# Side-chain substitutions in a nanobody modelled against a YCII-related domain

The surface covered by the nanobody (VHH) in this study spanned helical segments, a loop and an adjoining strand of a YCII-related domain-containing protein from Actinomycetes. All structures and effects were computed rather than measured, each effect coming from a comparison of predicted complexes.

Target sequence: MRMAYFAVQYVYSSDAELVARVRPEHRVYLRSLVEAGSLKASGPYVGADRDSALLIFSADNVDQVRALVADDPMSVNDVLDSLTITEWNPLLGVFAS

Starting nanobody: QVKLEESGGGLVQAGGSLRLSCAASERTLSTYTMAWFRQAPGAEREFVAVIRGRSGKTYYADSVKGRFTISRDNAKVTVYLQMNNLKREDTAVYFCAVQLDPVRFRNPEKYDYWGQGTQVTVSS

Predicted structure:
């Protein structure tokens, strides 16, 4: 099996109340992905201009990542303003093998 | 690369019903967000209905809620729009669209693939 890593960036809606209402369910979903092995890391950026986050996925291809994001409560409730998915090759560090 | 083909449009009397179909050329798109938009003469494209990713959750424009139903047949890679109790203001070209990056599903600029459109005309 040849899995790849994907760096995914979320930029959240400026409607902070809506984002806050969705966040608990979103975190439950993300924990399920961690348990399944498809999400390796996730966290908000600190000090960024916009409310935003980095997620590191392990998946077969970009379409699989898109499907996982599409089921995220943040996407389902339309609180993502933008999304960037970039295949990432972790040559050095804790993800390298 | 992906072709979307709408069908089922036509002329119908007010109060009548139509069912639109949208067939996709590739099966992987059936797990993405698929939506219907419409465009009346001289107007901008407006959101009608969406069915989301693998979850299958649906959302509707207020103007069609309770009258229109979006559904999906995963076995055929087809999305449907059942339109009931049609009104003159529903007259438009209806477009099927697919969104790869699942963000801002009401915004037509966030959709990647579009069908050619099918005309729906509601007569009084």
């Amino acid at each position: 099996m040849r899995m790849a890593y994907f760096a995914v960036q979320y930029v959240y809606s400026s409607d902070a109340e809506l984002v806050a209402r969705v966040r608990p369910e979103h975190r439950v979903y993300l924990r399920s992905l961690v348990e399944a092995g498809s999400l390796k890391a996730s966290g908000p950026y600190v000090g960024a201009d916009r409310d935003s986050a980095l997620l590191i996925f392990s998946a077969d291809n970009v379409d699989q990542v898109r499907a996982l994001v599409a089921d995220d409560p943040m996407s389902v409730n339309d609180v993502l303003d933008s999304l960037t998915i970039t295949e990432w090759n972790p040559l050095l560090g804790v993800f390298a093998s | 690369q992906v072709k979307l083909e709408e069908s089922g449009g036509g002329l119908v009397q007010a109060g009548g019903s139509l069912r639109l179909s949208c067939a996709a050329s590739e099966r992987t798109l059936s797990t993405y967000t698929m939506a219907w938009f419409r465009q009346a003469p001289g107007a901008e494209r407006e959101f009608v209905a969406v069915i989301r990713g693998r979850s299958g959750k649906t959302y509707y424009a207020d103007s069609v809620k309770g009258r229109f139903t979006i559904s999906r047949d995963n076995a055929k890679v087809t999305v449907y729009l059942q339109m009931n109790n049609l009104k003159r203001e529903d007259t438009a070209v209806y477009f099927c669209a697919v969104q790869l990056d699942p963000v801002r599903f009401r915004n037509p600029e966030k959709y990647d693939y579009w069908g050619q459109g099918t005309q729906v005309t509601v007569s009084s």

Residues are numbered sequentially along each chain, not by an antibody scheme. Each trial modified the incumbent, the best design so far, and was judged against it.

## 1. Lys57→Asp and Asp101→Asn

Together, Lys57→Asp in CDR2 and Asp101→Asn in CDR3 were predicted to be deleterious. Lys57 had no stable contact with the target, whereas Asp101 formed a salt bridge with target Arg66 and lay against Leu83. The variant could not be placed reliably. Asparagine keeps the shape of aspartate without its charge, so loss of the bridge was a plausible cause, although the two substitutions were not separated. The starting design was retained.

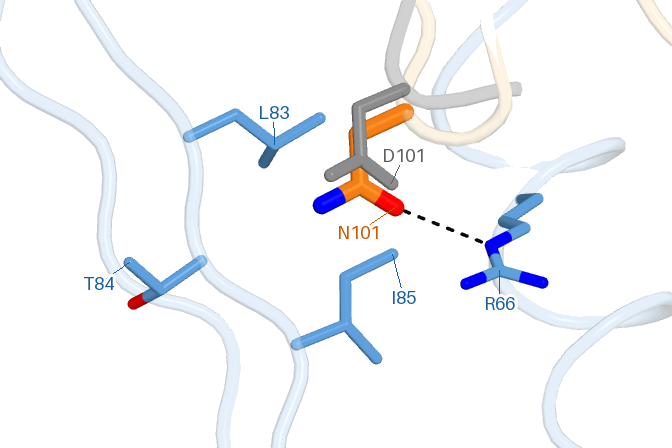
Asp101→Asn near target Arg66 and Leu83, with the old side chain in gray, the new one in orange and target residues in blue. In every panel, a dashed line is a polar contact in that particular model; the description keeps to bonds found in a majority of the models.

## 2. Gly53→Ala and Phe105→Trp

With Gly53→Ala in CDR2 and Phe105→Trp in CDR3, predicted binding was improved. Gly53 had only grazed target Ala70, while the alanine rested against Ala67. Phe105 had contacted target Asp78, hydrogen-bonding to it through the main chain. Tryptophan instead lay against Val76 and made hydrogen bonds with the backbone of Ser75 and Val76, although nanobody Arg52 lost its own bond to the Ser75 backbone.

An indole ring offers a hydrogen-bond donor that phenylalanine lacks, and alanine adds a little nonpolar surface. Either could have contributed, and both were carried forward.

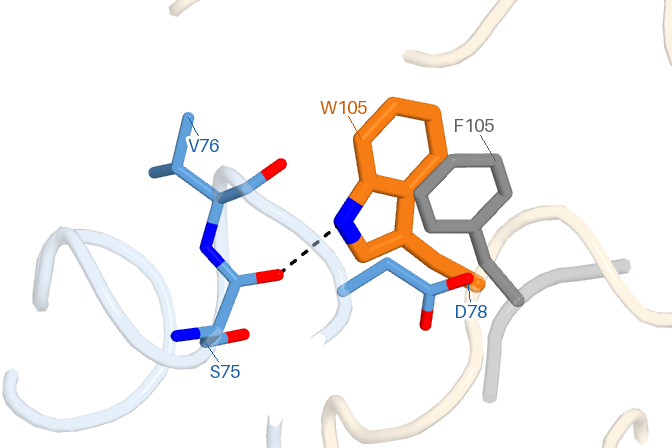
Phe105→Trp beside target Ser75, Val76 and Asp78.

## 3. Lys57→Ala and Asp101→Trp

Lys57→Ala combined with Asp101→Trp was computed to be strongly unfavorable. No dependable complex emerged, and the pair was discarded. Since Lys57 made no lasting target contact, the likelier cause was the replacement of the acidic partner of target Arg66 with a bulky, neutral ring.

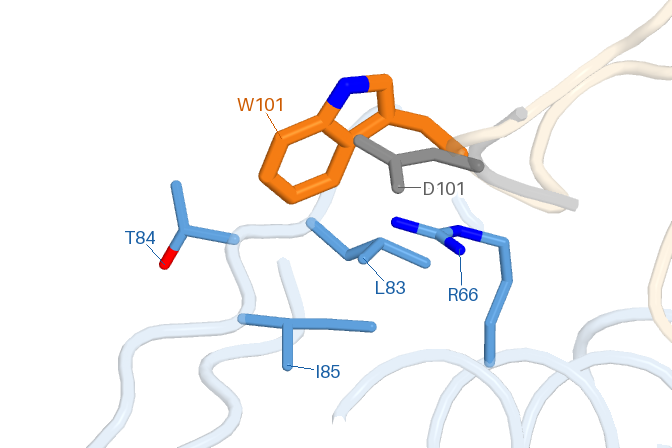
Asp101→Trp near target Arg66, Leu83 and Ile85.

## 4. Arg104→Asn

Arg104→Asn, in CDR3, greatly reduced predicted binding. The arginine had lain along target Asp81, formed a salt bridge with it and hydrogen-bonded to Asp78. With asparagine, the nanobody's position became uncertain. A short, neutral side chain was presumably a poor match for this acidic patch, and arginine was kept.

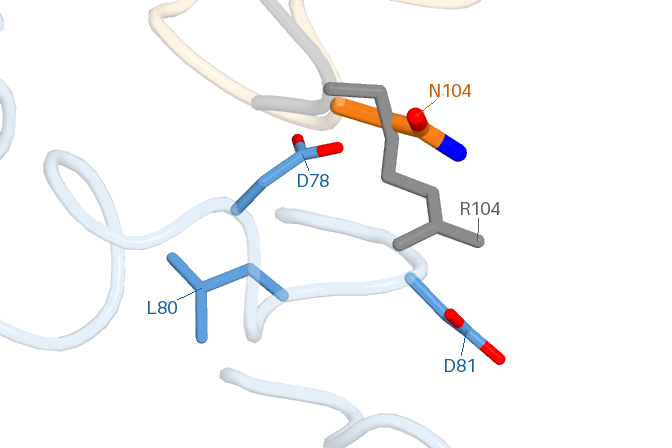
Arg104→Asn beside target Asp78, Leu80 and Asp81.

## 5. Val103→Ile

Val103→Ile, in CDR3, was predicted to be beneficial and gave the new incumbent. Both side chains nestled against target Leu80, Ser82 and Leu83, where the loop enters the strand. Isoleucine retains the β-branch of valine and adds a carbon, which may have filled this largely nonpolar site better.

Other contacts shifted too. Nanobody Arg54 gained a salt bridge with target Asp71, and Trp105 met Asp78. Nanobody Arg52, Ser55 and Tyr59 lost interactions with Ala70, Asp71 and Val76, respectively.

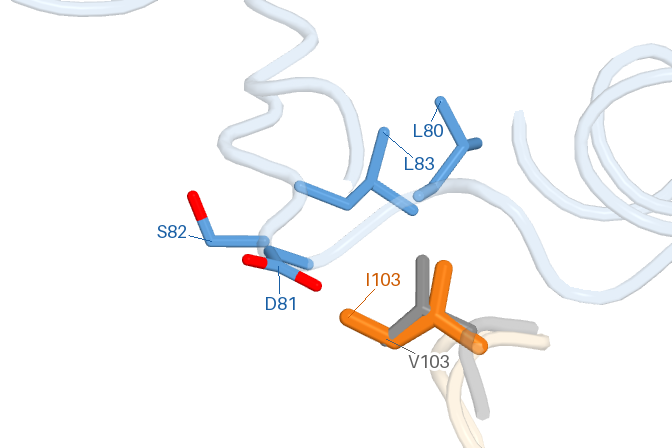
Val103→Ile among target Leu80, Asp81, Ser82 and Leu83.

## 6. Ala53→Arg and Arg104→Asn

Predicted binding was reduced by Ala53→Arg together with Arg104→Asn. Ala53 had by now only marginal contact with target Ala70, whereas arginine lay across Ala67 and Ala70 and formed a salt bridge with Asp63. Asn104 kept hydrogen bonds to target Asp78 and Leu80 but lacked the arginine's salt bridges to Asp78 and Asp81. The gain in CDR2 apparently did not offset the loss in CDR3, and neither substitution was adopted.

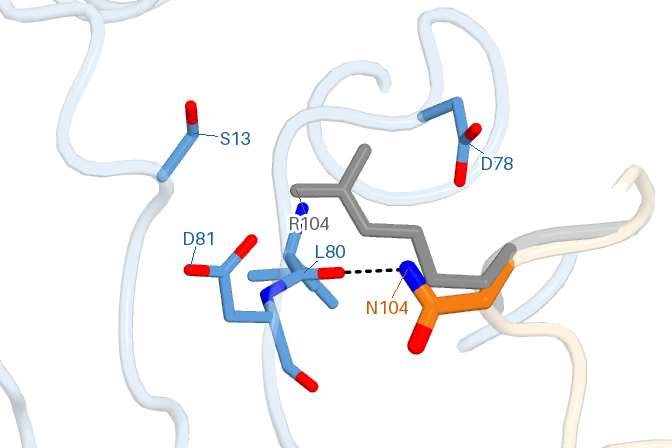
Arg104→Asn near target Ser13, Asp78, Leu80 and Asp81.

## 7. Tyr32→His

Tyr32→His, in CDR1, was computed to be unfavorable. Tyrosine had hydrogen-bonded to target Asp63, which the shorter histidine scarcely reached. Despite some new contacts elsewhere, the nanobody also lost the salt bridges from Arg54 to target Asp71 and from Arg104 to Asp78. The penalty may therefore have reflected a wider rearrangement as well as the missing bond. Tyrosine stayed.

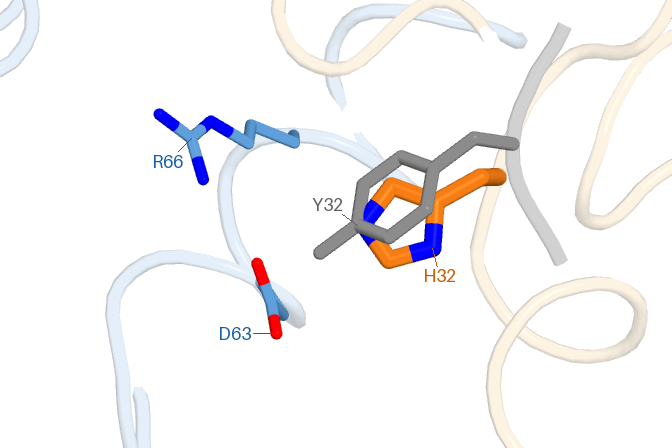
Tyr32→His near target Asp63 and Arg66.

## 8. Arg104→Asn

Made alone in the incumbent carrying Ile103, Arg104→Asn was predicted to be strongly deleterious and was rejected. Only a hydrogen bond from its main chain to target Asp78 survived. The salt bridges to Asp78 and Asp81 disappeared, as did the contacts with Leu80. The milder penalty in trial 6, on the same incumbent, suggested that Arg53 had partly compensated there.

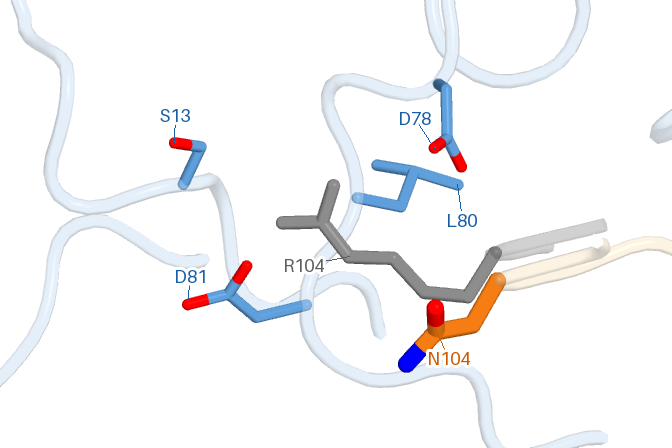
Arg104→Asn with target Asp78, Leu80 and Asp81.

## 9. Asp101→Glu

Asp101→Glu sharply reduced predicted binding, leaving no well-defined complex, and was not kept. Glutamate preserved the charge that had paired with target Arg66 but added a methylene group. The site by Arg66 and Leu83 thus seemed to require the right length as well as a negative charge.

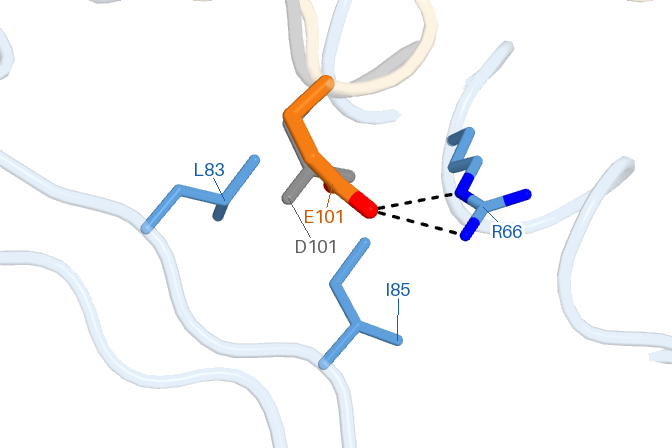
Asp101→Glu near target Arg66, Leu83 and Ile85.

## 10. Pro102→Thr

Pro102→Thr, in CDR3, was computed to be highly unfavorable. The proline had rested on Val69 and Ala70 of the target helix, with its main chain hydrogen-bonded to Ser75. The threonine variant found no reliable placement. Proline, which was retained, probably supplied both a nonpolar contact and a constraint on the shape of the loop.

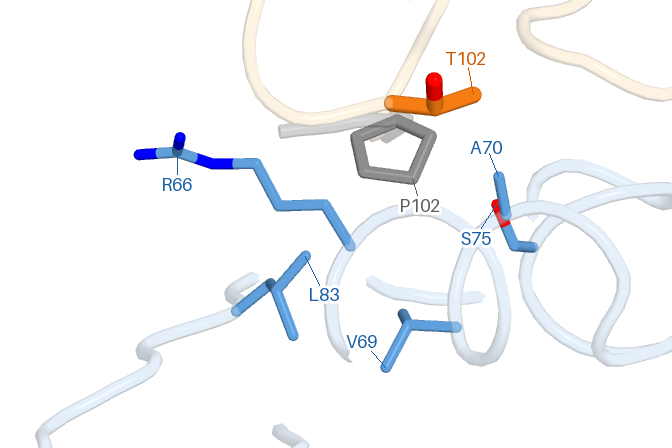
Pro102→Thr beside target Val69, Ala70 and Ser75.

## 11. Arg52→His and Arg54→Ser

The CDR2 pair Arg52→His and Arg54→Ser was predicted to be deleterious. Arg52 had hydrogen-bonded to target Ser75 and the backbone of Ala70, whereas histidine merely brushed Ala70 and Val76. Ser54 made a hydrogen bond with Asp71 in place of the arginine's salt bridge and lost the contact with Ala67.

Nanobody Ser55, Tyr59 and Trp105 gained interactions, but Arg104 lost its salt bridge to target Asp78. Shorter, less basic residues appeared to suit this surface less well, though their individual effects were unresolved. Both arginines remained.

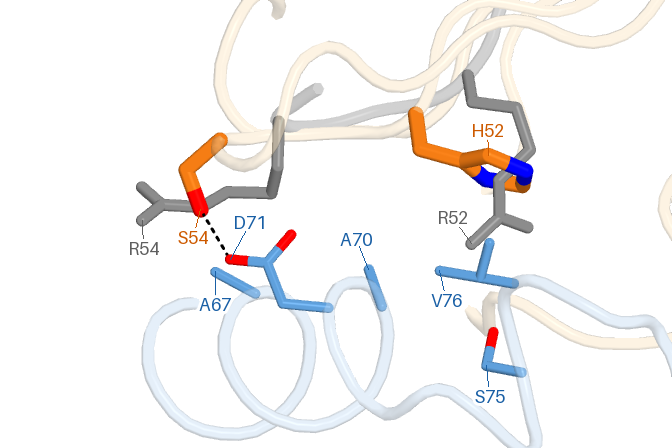
Arg52→His and Arg54→Ser near target Ala67, Ala70, Asp71 and Ser75.

## 12. Asp101→Trp

Asp101→Trp on its own greatly reduced predicted binding and was discarded. As in trial 3, the nanobody could not be positioned with any certainty, so a change at Lys57 was not needed for that effect. Tryptophan could not form the salt bridge with target Arg66 and probably crowded the space beside Leu83.

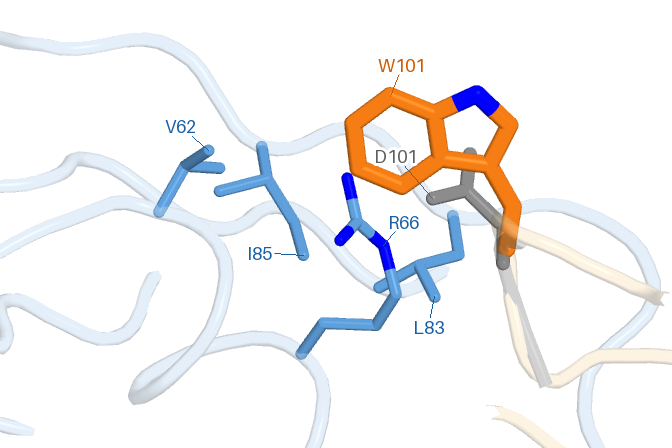
Asp101→Trp among target Val62, Arg66, Leu83 and Ile85.

## 13. Leu100→Ile

Leu100→Ile, in CDR3, was computed to be favorable and was carried forward. Leucine had lain against target Arg66, which isoleucine hardly reached, so the direct contact did not explain the gain. Nearby, nanobody Pro102 acquired contacts with target Arg66 and Leu83, and Ile103 with Asp81. The β-branched residue may have helped to seat the loop.

The improvement came despite the loss of the Tyr32 hydrogen bond to target Asp63, the Arg54 salt bridge to Asp71 and the Arg104 main-chain bond to Asp78. None of these therefore seemed indispensable.

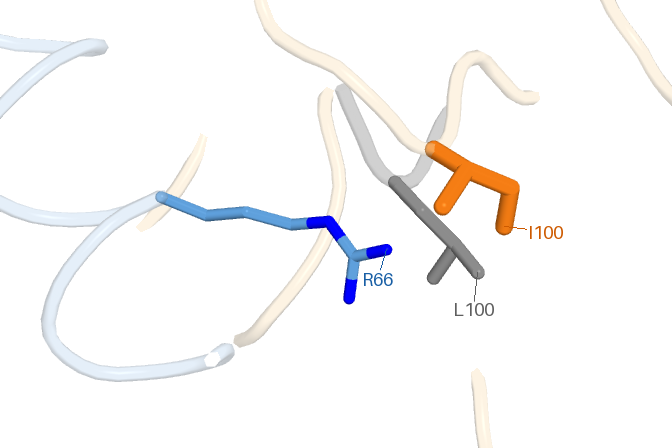
Leu100→Ile beside target Arg66.

## 14. Trp105→Ile

Trp105→Ile was predicted to be severely deleterious, and no credible complex was obtained. Tryptophan had covered target Val76 and Asp78 and hydrogen-bonded to the backbone of Ser75 and Val76. Isoleucine has neither a broad ring nor a side-chain donor. Because phenylalanine had supported the starting complex, loss of the aromatic surface seemed the better explanation. Tryptophan was retained.

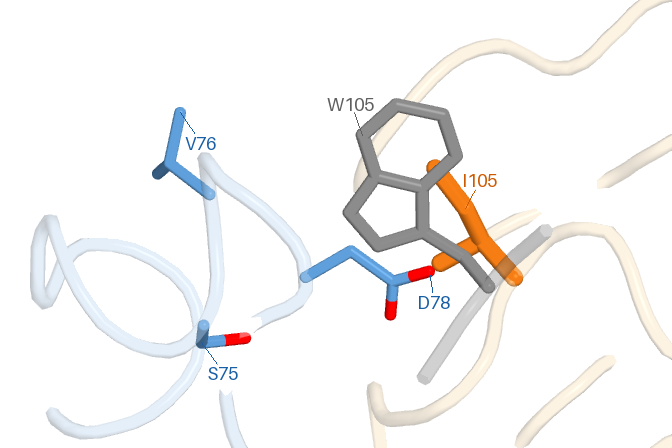
Trp105→Ile beside target Ser75, Val76 and Asp78.

## 15. Arg52→Tyr and Ile100→Tyr

When Arg52→Tyr was combined with Ile100→Tyr, predicted binding was much reduced and the pair was rejected. Arg52 had hydrogen-bonded to target Ser75 and the Ala70 backbone, while Ile100 was only just in reach of Arg66. The variant had no settled orientation. Rigid rings might have disrupted those bonds or distorted CDR3, but the trial could not distinguish these causes.

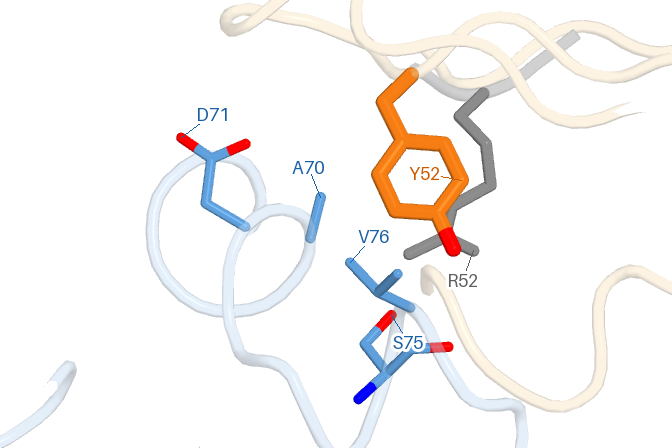
Arg52→Tyr near target Ala70, Asp71, Ser75 and Val76.

## 16. Arg104→Asp

Arg104→Asp was computed to be strongly unfavorable. The arginine had extended along the target from Asp78 to Asp81, forming salt bridges with both and a main-chain hydrogen bond with Leu80. Aspartate brought a short, negative side chain to this acidic loop, and repulsion plausibly explained the absence of a reliable complex. The incumbent stood.

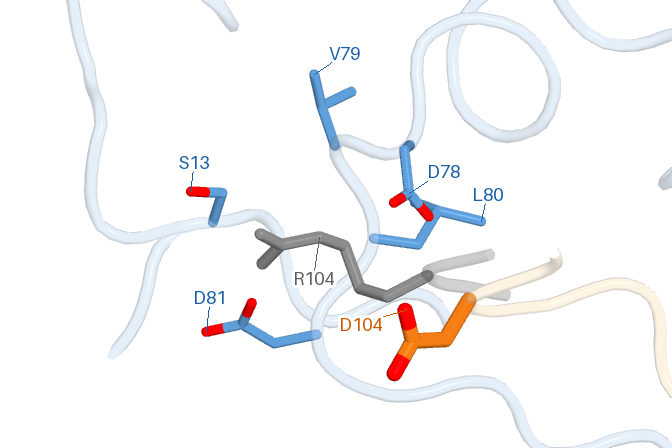
Arg104→Asp beside target Asp78, Val79, Leu80 and Asp81.

## 17. Arg104→Tyr and Arg106→Val

Arg104→Tyr with Arg106→Val, both in CDR3, was predicted to be highly deleterious and was not adopted. Both arginines had formed salt bridges with target Asp78, and Arg104 also with Asp81. Their neutral replacements could make no such pairs, which may explain why the variant's placement was unresolved. The separate contribution of Arg106 remained unknown.

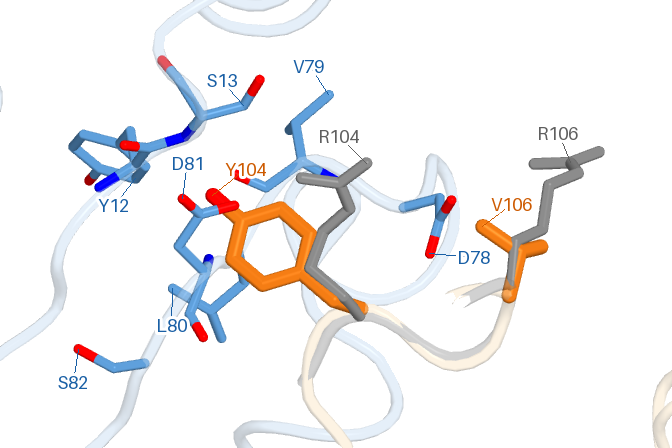
Arg104→Tyr and Arg106→Val laid onto the earlier design's pose, near target Asp78, Leu80 and Asp81.

## The resulting design and the preferences of the target

The best design was that of trial 13, carrying Gly53→Ala, Leu100→Ile, Val103→Ile and Phe105→Trp. Its predicted binding was greatly improved over the start, although confidence in the modelled interface was only moderate.

Final nanobody: QVKLEESGGGLVQAGGSLRLSCAASERTLSTYTMAWFRQAPGAEREFVAVIRARSGKTYYADSVKGRFTISRDNAKVTVYLQMNNLKREDTAVYFCAVQIDPIRWRNPEKYDYWGQGTQVTVSS

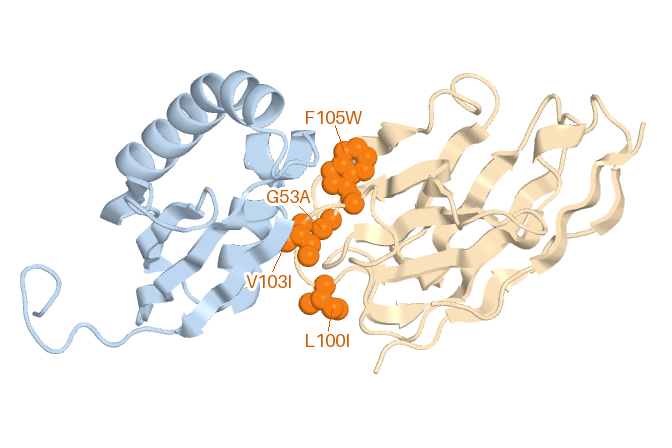
The final complex, with the target in pale blue, the nanobody in pale orange and the side chains that differ from the start as orange spheres.

The predictions favored an interface carried by nanobody residues 101 to 106. They called for aspartate at 101 opposite target Arg66, proline at 102 against Val69 and Ala70, and isoleucine at 103 against Leu80 and Leu83. Position 104 needed a long, positive side chain for target Asp78 and Asp81, and 105 an aromatic ring, probably best as tryptophan, by Ser75 and Val76. Isoleucine at 100 and tyrosine at 32 were preferred to the alternatives tried. Support for alanine at 53 and arginine at 52, 54 and 106 was weaker, coming only from paired substitutions.

The predictions argued against lengthening or neutralizing Asp101, exchanging Pro102 for threonine, removing or reversing the charge at 104, and losing the ring at 105. Overall, they favored preserving the charge pairs of CDR3 while making modest adjustments to the nonpolar side chains around them.